Engineer: The helices at this site mix oily leucine and phenylalanine side chains with polar glutamines and asparagines. How does a nanobody cover the first kind while leaving the second with hydrogen-bond partners? The target is a Nif11 domain-containing protein from Pseudoalteromonas.

Target sequence: MGLNSNGLKQFSENLKKLQNKQSVPLDDLMTDKFIADNTHHKTFEKLLNASGYSVETESDFEVIPDDKWDIHIANCTNFSSWQEMQQAAANEYVSKQLLG

Starting nanobody: QVQLVESGGGLVQAGGSLRLSCAASGRNIVIAGMGWFRQAPGKERESVAAIEWFSGSTHYADSVKGRFTISRDNSKNTVYLQMNSLKPEDTAVYYCAAIIMDLDTDTIPNSYWGQGTQVTVSS

Here is the predicted structure of the unmutated complex.
Amino acid sequence: MGLNSNGLKQFSENLKKLQNKQSVPLDDLMTDKFIADNTHHKTFEKLLNASGYSVETESDFEVIPDDKWDIHIANCTNFSSWQEMQQAAANEYVSKQLLG
Amino acid sequence: QVQLVESGGGLVQAGGSLRLSCAASGRNIVIAGMGWFRQAPGKERESVAAIEWFSGSTHYADSVKGRFTISRDNSKNTVYLQMNSLKPEDTAVYYCAAIIMDLDTDTIPNSYWGQGTQVTVSS
Repeated sequence: MGLNSNGLKQFSENLKKLQNKQSVPLDDLMTDKFIADNTHHKTFEKLLNASGYSVETESDFEVIPDDKWDIHIANCTNFSSWQEMQQAAANEYVSKQLLG
Repeated sequence: QVQLVESGGGLVQAGGSLRLSCAASGRNIVIAGMGWFRQAPGKERESVAAIEWFSGSTHYADSVKGRFTISRDNSKNTVYLQMNSLKPEDTAVYYCAAIIMDLDTDTIPNSYWGQGTQVTVSS
């Protein structure tokens, strides 16, 4: 039975593959291309440095106040919030994984 | 915790229409895509339609092209399946499925499934 198009078959396979996956590091979501396409910075590290917070580790990032970070993102990117930016980056990440 | 809630199933005569809805719950989620699957009694579950969330690209099984339309409302994290010109062979339990990153749990993409909603098409 030819019930599925290539896109449907790929979606079905990816539903199976994604169960029990480990977390995606933020650096893998915030690629240099994504940052350069959507901000005035060339890398996520430079965008972080422009915020004025000292971030060496992910735990350092977690202590940045959410409201302050949202303001920084709105000022430095095409997005109005961190959630919007994460959504765009995550969509590109999973779209590549789903297609590749 | 992310949950998918389907609604809109029921009993309809052949040639009729139904609209299914599936809403993804969660405070801080990113939907990569959503789709519909169906399983008739004694048959394997089959894919029906899917939509890529960001691009809006849609995909359909050949058996439903021209009759079913998948769409989304991004502001409500909801996918719809408009089912027109229904036939008795469309009778099945319809399941919503999604690929979602729950950003509150550290960016883990995962698959989620609804509990299913019965669609019955009588002749």

Analyst: Every structure and binding effect here comes from a prediction model, not a laboratory test. Numbering is sequential along each chain, with no antibody scheme, and mutations are always in the binder.

Engineer: The first step is G33->D/S111->D. G33 in CDR1 grazes target F11, while S111 in CDR3 rests on target L15 and hydrogen-bonds to its backbone and to Q19. Is the variant predicted to bind less well than the start?

Analyst: Yes, weaker binding is predicted, and the model cannot place the variant reliably. Carboxylates beside oily residues may be costly to bury, though either mutation could be responsible.

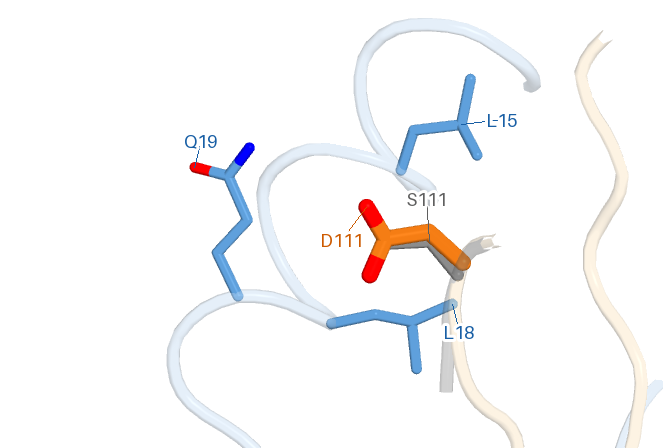
S111->D beside target L15, L18 and Q19, with the old side chain gray, the new one orange and target residues blue. The close-ups each come from a single predicted structure, whose polar contacts are dashed; some don't hold up in repeat predictions, and the text doesn't count them.

Engineer: S57 in CDR2 has no lasting target contact. True or false: S57->I would boost predicted affinity.

Analyst: False; predicted affinity stays about level. Isoleucine finds no steady partner either, so the start remains the current lead.

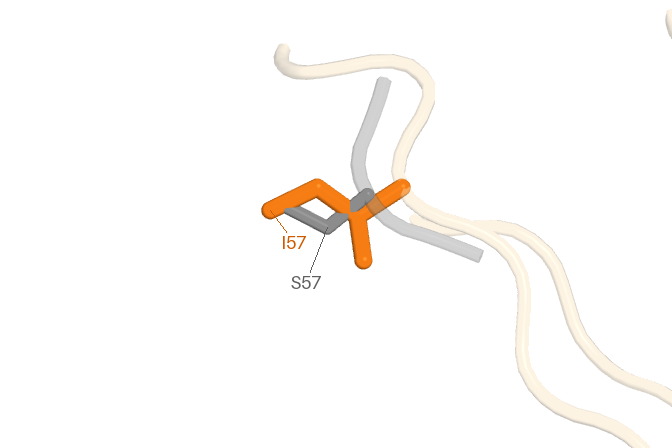
S57->I, with no target residue near enough to draw.

Engineer: D106 in CDR3 also lacks a steady contact. Tell me what D106->E does to modelled affinity.

Analyst: It lowers it, leaving no dependable binding arrangement. The charge is unchanged and the side chain only slightly longer; the contacts do not explain the loss.

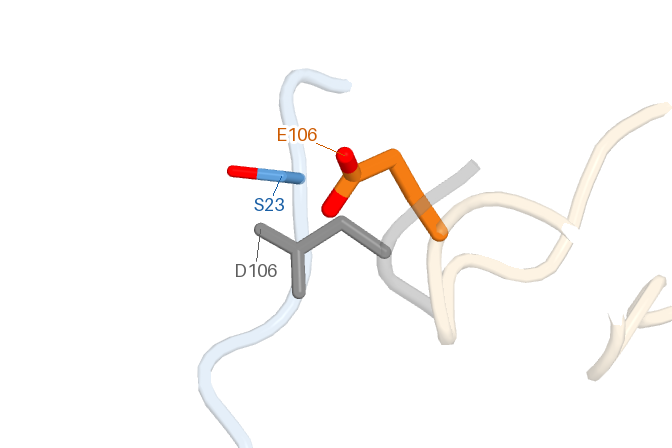
D106->E near target S23.

Engineer: In CDR1, V30 lies against target Q87 and A90, and A32 against V94. Would V30->S/A32->T be expected to bind less well?

Analyst: Yes, the predicted binding is weaker, with an uncertain placement. Both mutations bring hydroxyls to nonpolar contacts, which may suit this helix poorly, but their effects cannot be separated.

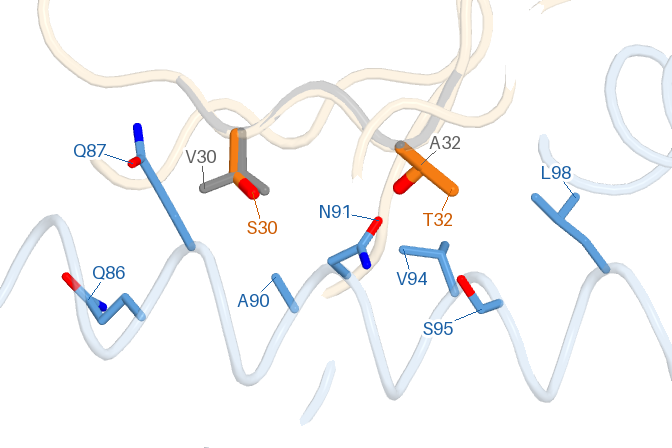
V30->S/A32->T laid onto the earlier pose, near target Q87, A90 and V94.

Engineer: The backbone of I29 in CDR1 hydrogen-bonds to target Q87, and A97 in CDR3 touches target L15. True or false: I29->H/A97->W would boost computed affinity.

Analyst: False; computed affinity drops sharply, and no trustworthy complex emerges. Tryptophan may not fit where a methyl group meets L15, although the histidine could also disturb CDR1.

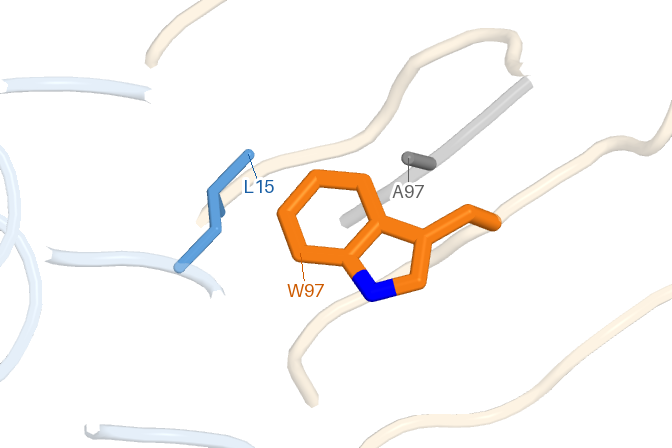
A97->W beside target L15.

Engineer: P109 in CDR3 sits against target L18 and V24. Tell me what P109->L does to predicted affinity.

Analyst: It raises it greatly, and this variant becomes the current lead. L109 keeps the L18 contact and forms a backbone-to-backbone hydrogen bond with target Q22. Binder S111 gains packing and a backbone bond with L18. Binder T107 trades one hydrogen bond to V24 for packing, and binder I108 leaves Q22. Proline has no backbone NH and restricts the chain, so leucine probably frees the loop to pair with the target while staying hydrophobic.

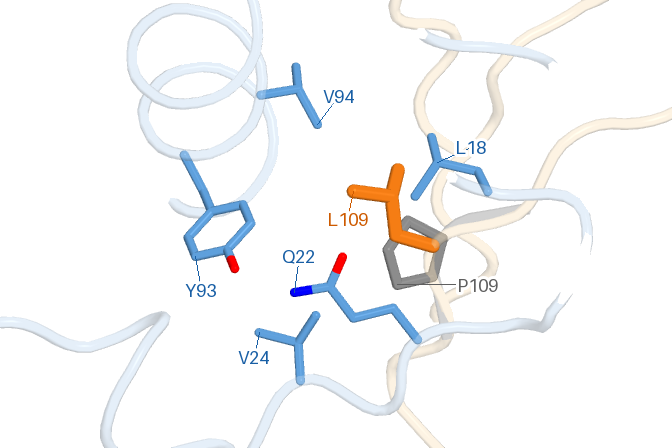
P109->L among target L18, Q22 and V24.

Engineer: A32 still contacts target V94. Is the A32->G variant predicted to bind less well than the current lead?

Analyst: No, comparable binding is predicted. Glycine only brushes target V94 and L98, while binder M101 picks up V24. The methyl group seems dispensable, but the current lead keeps it.

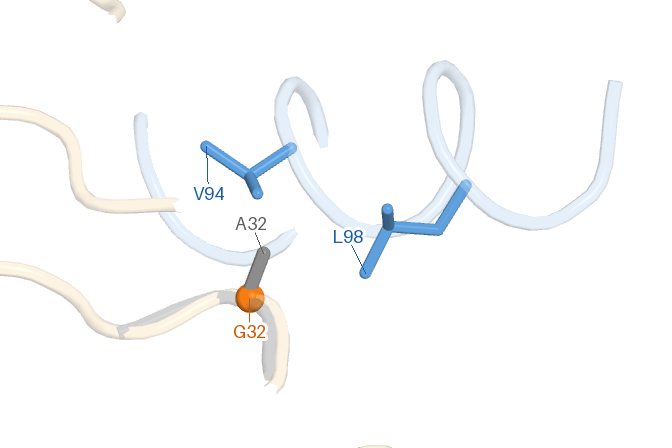
A32->G near target V94 and L98.

Engineer: G33 skims target F11, and N110 in CDR3 leans on target K21. True or false: G33->A/N110->G would boost predicted affinity.

Analyst: True, predicted affinity goes up, and both mutations join the current lead. A33 now presses against F11, while G110 has only glancing contact with L18 and K21. Binder S111 gains hydrogen bonds with Q19 and K21, and binder Y112 reaches K21, though M101 loses target V94. The methyl may fill a small gap and the glycine may let CDR3 settle closer; neither can claim the gain alone.

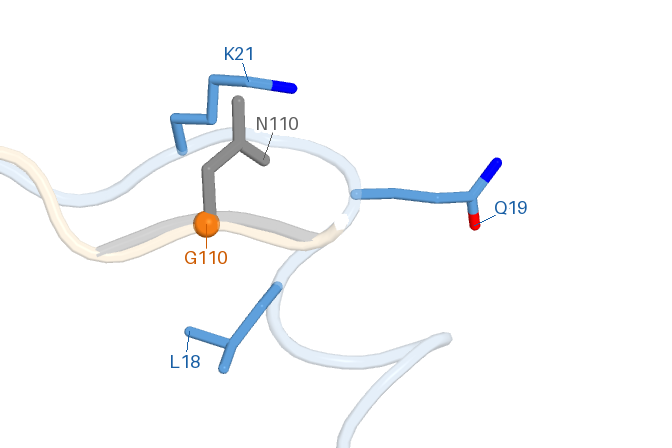
N110->G near target L18, Q19 and K21.

Engineer: T107 in CDR3 pairs its backbone with target V24 and contacts V24 and L29. Tell me what T107->P does to modelled affinity.

Analyst: It leaves it essentially unchanged, so the current lead stands. Proline preserves those interactions, suggesting that the backbone carbonyl matters more than the hydroxyl. Binder M101 gains target V24 and V94, while binder E52 and I108 lose target L99 and S23, respectively.

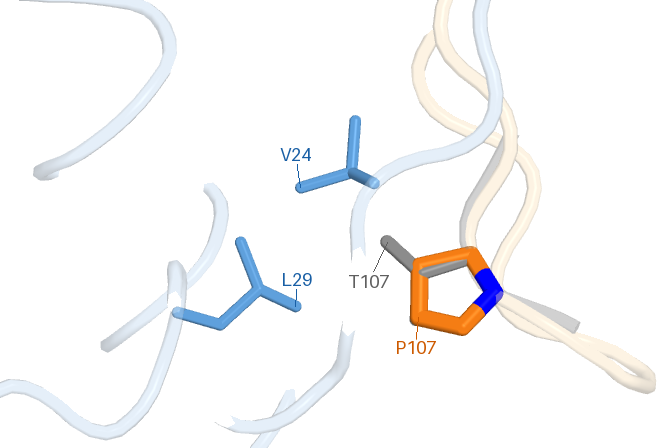
T107->P beside target V24 and L29.

Engineer: Now S57->I/T107->P combines the contact-free CDR2 position with that V24 partner. Would weaker binding be expected?

Analyst: No, the modelled binding is comparable. I57 stays unengaged, P107 holds V24 and L29, and binder I108 again loses S23. Neither mutation is carried forward.

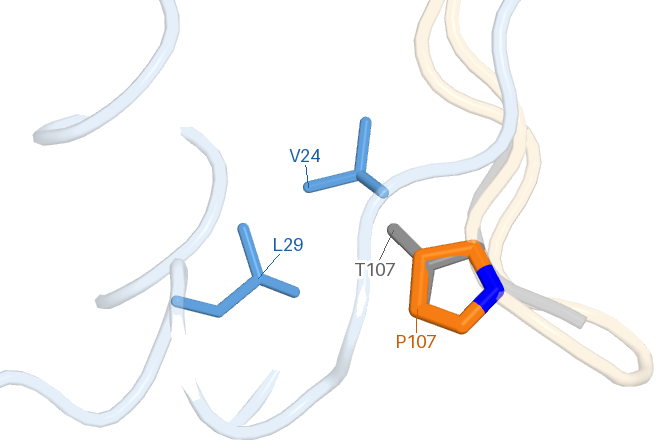
T107->P with target V24 and L29, in the paired variant.

Engineer: In CDR3, A98 lightly touches target F11 and L15, and L103 lies along target Q86, Q87 and A90. True or false: A98->R/L103->A would boost expected affinity.

Analyst: False; expected affinity falls a long way, with no reliable docking. Arginine puts bulk and charge near an oily patch, while alanine removes much of a contacting side chain. Either could do the damage.

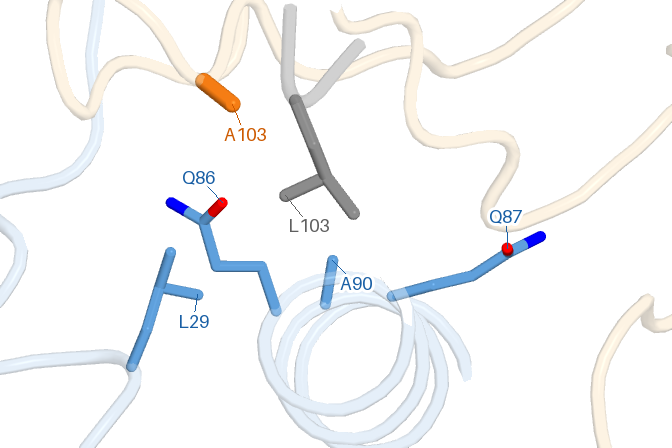
L103->A near target L29, Q86, Q87 and A90.

Engineer: Binder I99 in CDR3 nestles among target F11, N14, L15 and L18. Tell me what I99->W does to computed affinity.

Analyst: It lowers it severely. Tryptophan retains L15 and L18 and hydrogen-bonds to the L18 backbone, but gives up F11 and N14. Binder S111 also loses its K21 bond, and binder E52 its contact with target L99. The broad, rigid ring probably fits this space poorly, and a new hydrogen bond does not compensate.

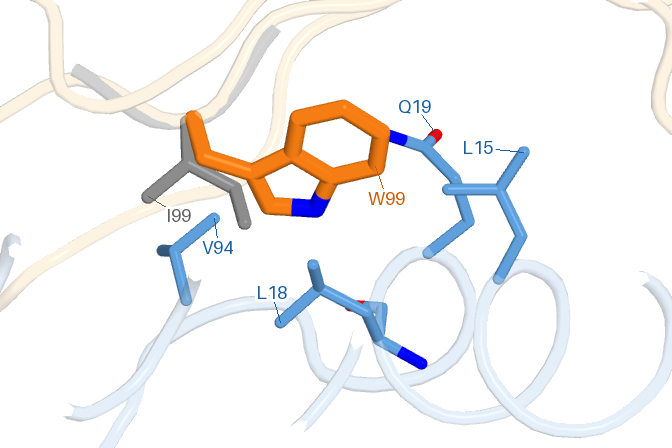
I99->W near target L15, L18, Q19 and V94, with the old binder laid onto the new pose.

Engineer: S57 still has no steady partner. Would S57->I alone be expected to weaken the current lead's binding?

Analyst: No, similar binding is expected. Isoleucine again fails to engage the target, so serine stays.

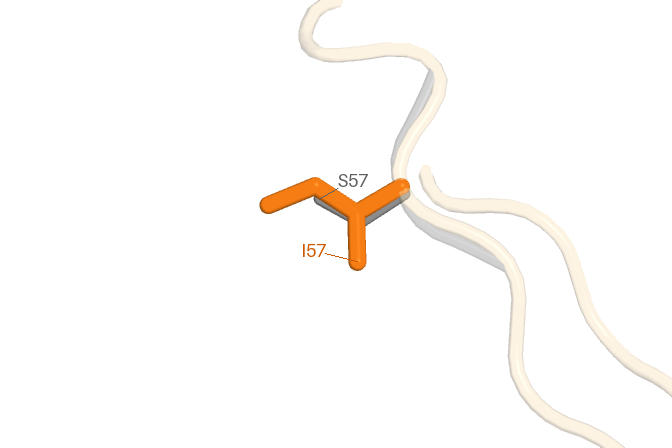
S57->I, with no target residue within drawing range.

Engineer: F54 in CDR2 rests against target N91. True or false: F54->S would boost predicted affinity.

Analyst: False; predicted affinity holds roughly steady, and the current lead is kept. Serine makes no lasting contact, and binder E52 loses target L99. An aromatic ring against a polar amide apparently contributes little here.

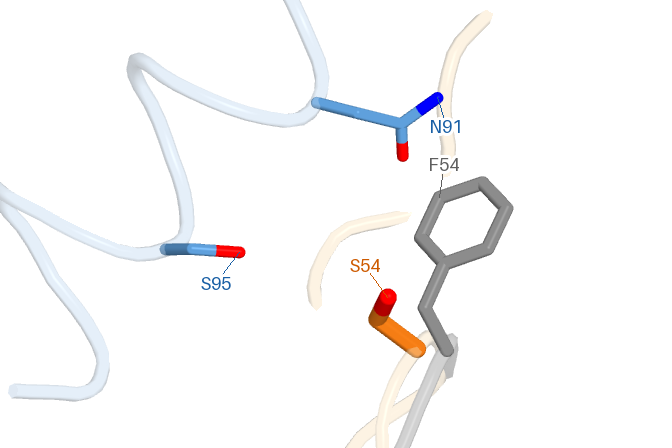
F54->S near target N91 and S95.

Engineer: L103 meets target Q86, Q87 and A90, while S111 now hydrogen-bonds with target L15, L18, Q19 and K21. Tell me what L103->A/S111->Y does to modelled affinity.

Analyst: It lowers it drastically, and the complex becomes uncertain. Tyrosine likely cannot reproduce serine's close approach to the target backbone. However, L103->A appears in both this and the earlier steep predicted loss, so it remains a suspect too.

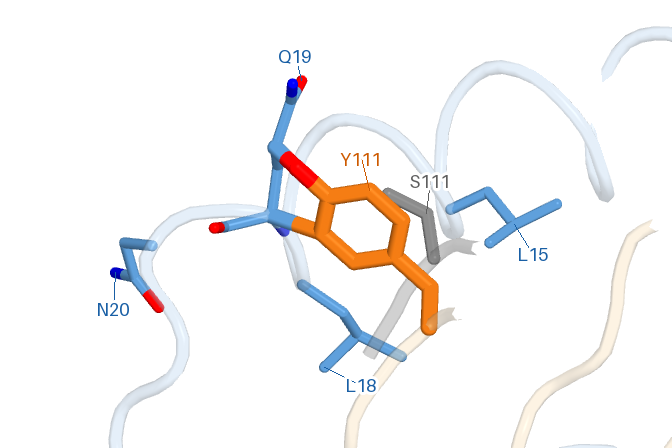
S111->Y beside target L15, L18, Q19 and N20.

Engineer: V30 contacts target Q87, A90 and N91, and A50 in CDR2 contacts target F11. Is V30->I/A50->P predicted to bind less well?

Analyst: Yes, weaker binding is predicted. I30 keeps the same partners and P50 adds target L8, but hydrogen bonds from binder N28 to Q86 and binder I29 to Q87 disappear. Extra bulk may displace CDR1, or proline may distort the strand leading into CDR2.

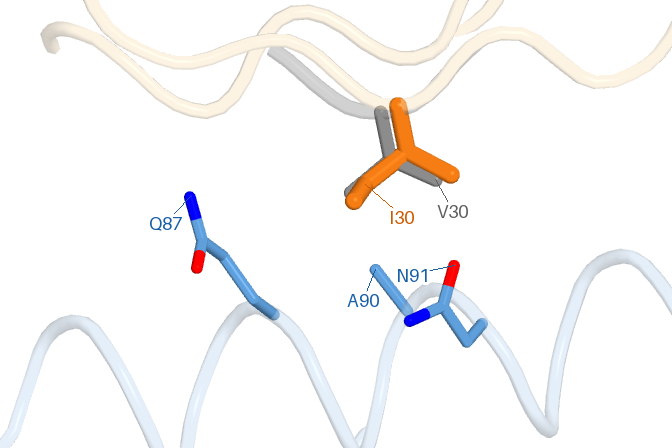
V30->I against target Q87, A90 and N91.

Engineer: L103 has its Q86, Q87 and A90 contacts, and I108 in CDR3 touches target K21 and S23. True or false: L103->F/I108->T would boost computed affinity.

Analyst: False; computed affinity goes down. F103 exchanges Q87 for target L29, and T108 shifts to Q22. Binder N28 loses its Q83 contact, and both it and binder I29 lose hydrogen bonds to Q87. The ring may nudge CDR1 away, although threonine's part is unresolved.

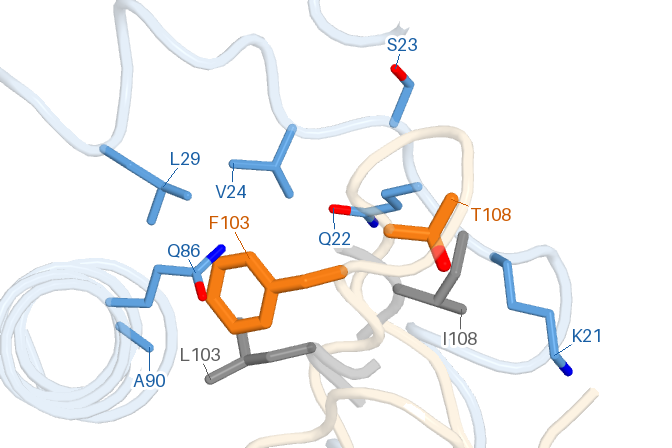
L103->F/I108->T with target K21, Q22, S23, L29, Q86 and A90.

Engineer: Which design comes out best overall?

Analyst: The one carrying G33->A/P109->L/N110->G, with a confidently modelled interface and far stronger predicted binding than the start.

Final sequence: QVQLVESGGGLVQAGGSLRLSCAASGRNIVIAAMGWFRQAPGKERESVAAIEWFSGSTHYADSVKGRFTISRDNSKNTVYLQMNSLKPEDTAVYYCAAIIMDLDTDTILGSYWGQGTQVTVSS

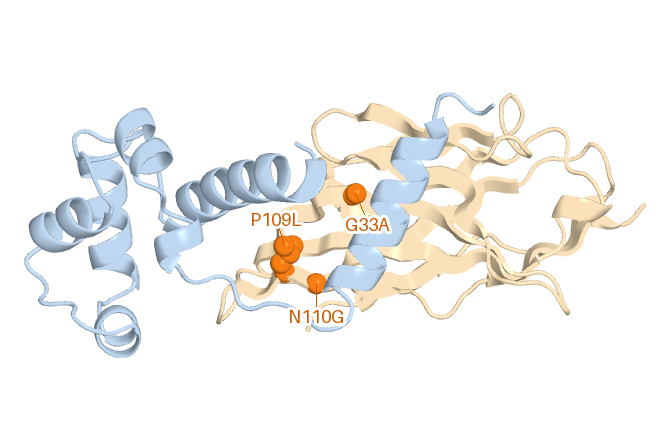
The final complex, with the target pale blue, the binder pale orange and side chains changed from the start as orange spheres.

Engineer: So what does this target want from a binder?

Analyst: The predictions favor closely fitted hydrophobic cover over target F11, L15 and L18. Binder A33, A50, A97 and I99 supply it, alongside framework F37 and W113. They also favor a CDR3 that can hydrogen-bond along target L18 to V24, with leucine rather than proline at 109, a small serine at 111 and the backbone pairing at 107. Glycine at 110 is supported only together with A33.

On the helix bearing target Q87, the predictions favor keeping binder V30 and L103 and the hydrogen bonds from binder N28 and I29. Binder positions 32, 54, 57 and 107 tolerate the substitutions tried singly there. Avoid tryptophan at 99 and glutamate at 106, where aspartate already lies near the like charge of target E62 in the final model. On the weaker evidence of paired mutations, also avoid charge or large side chains at 33, 97, 98 and 111, and trimming L103.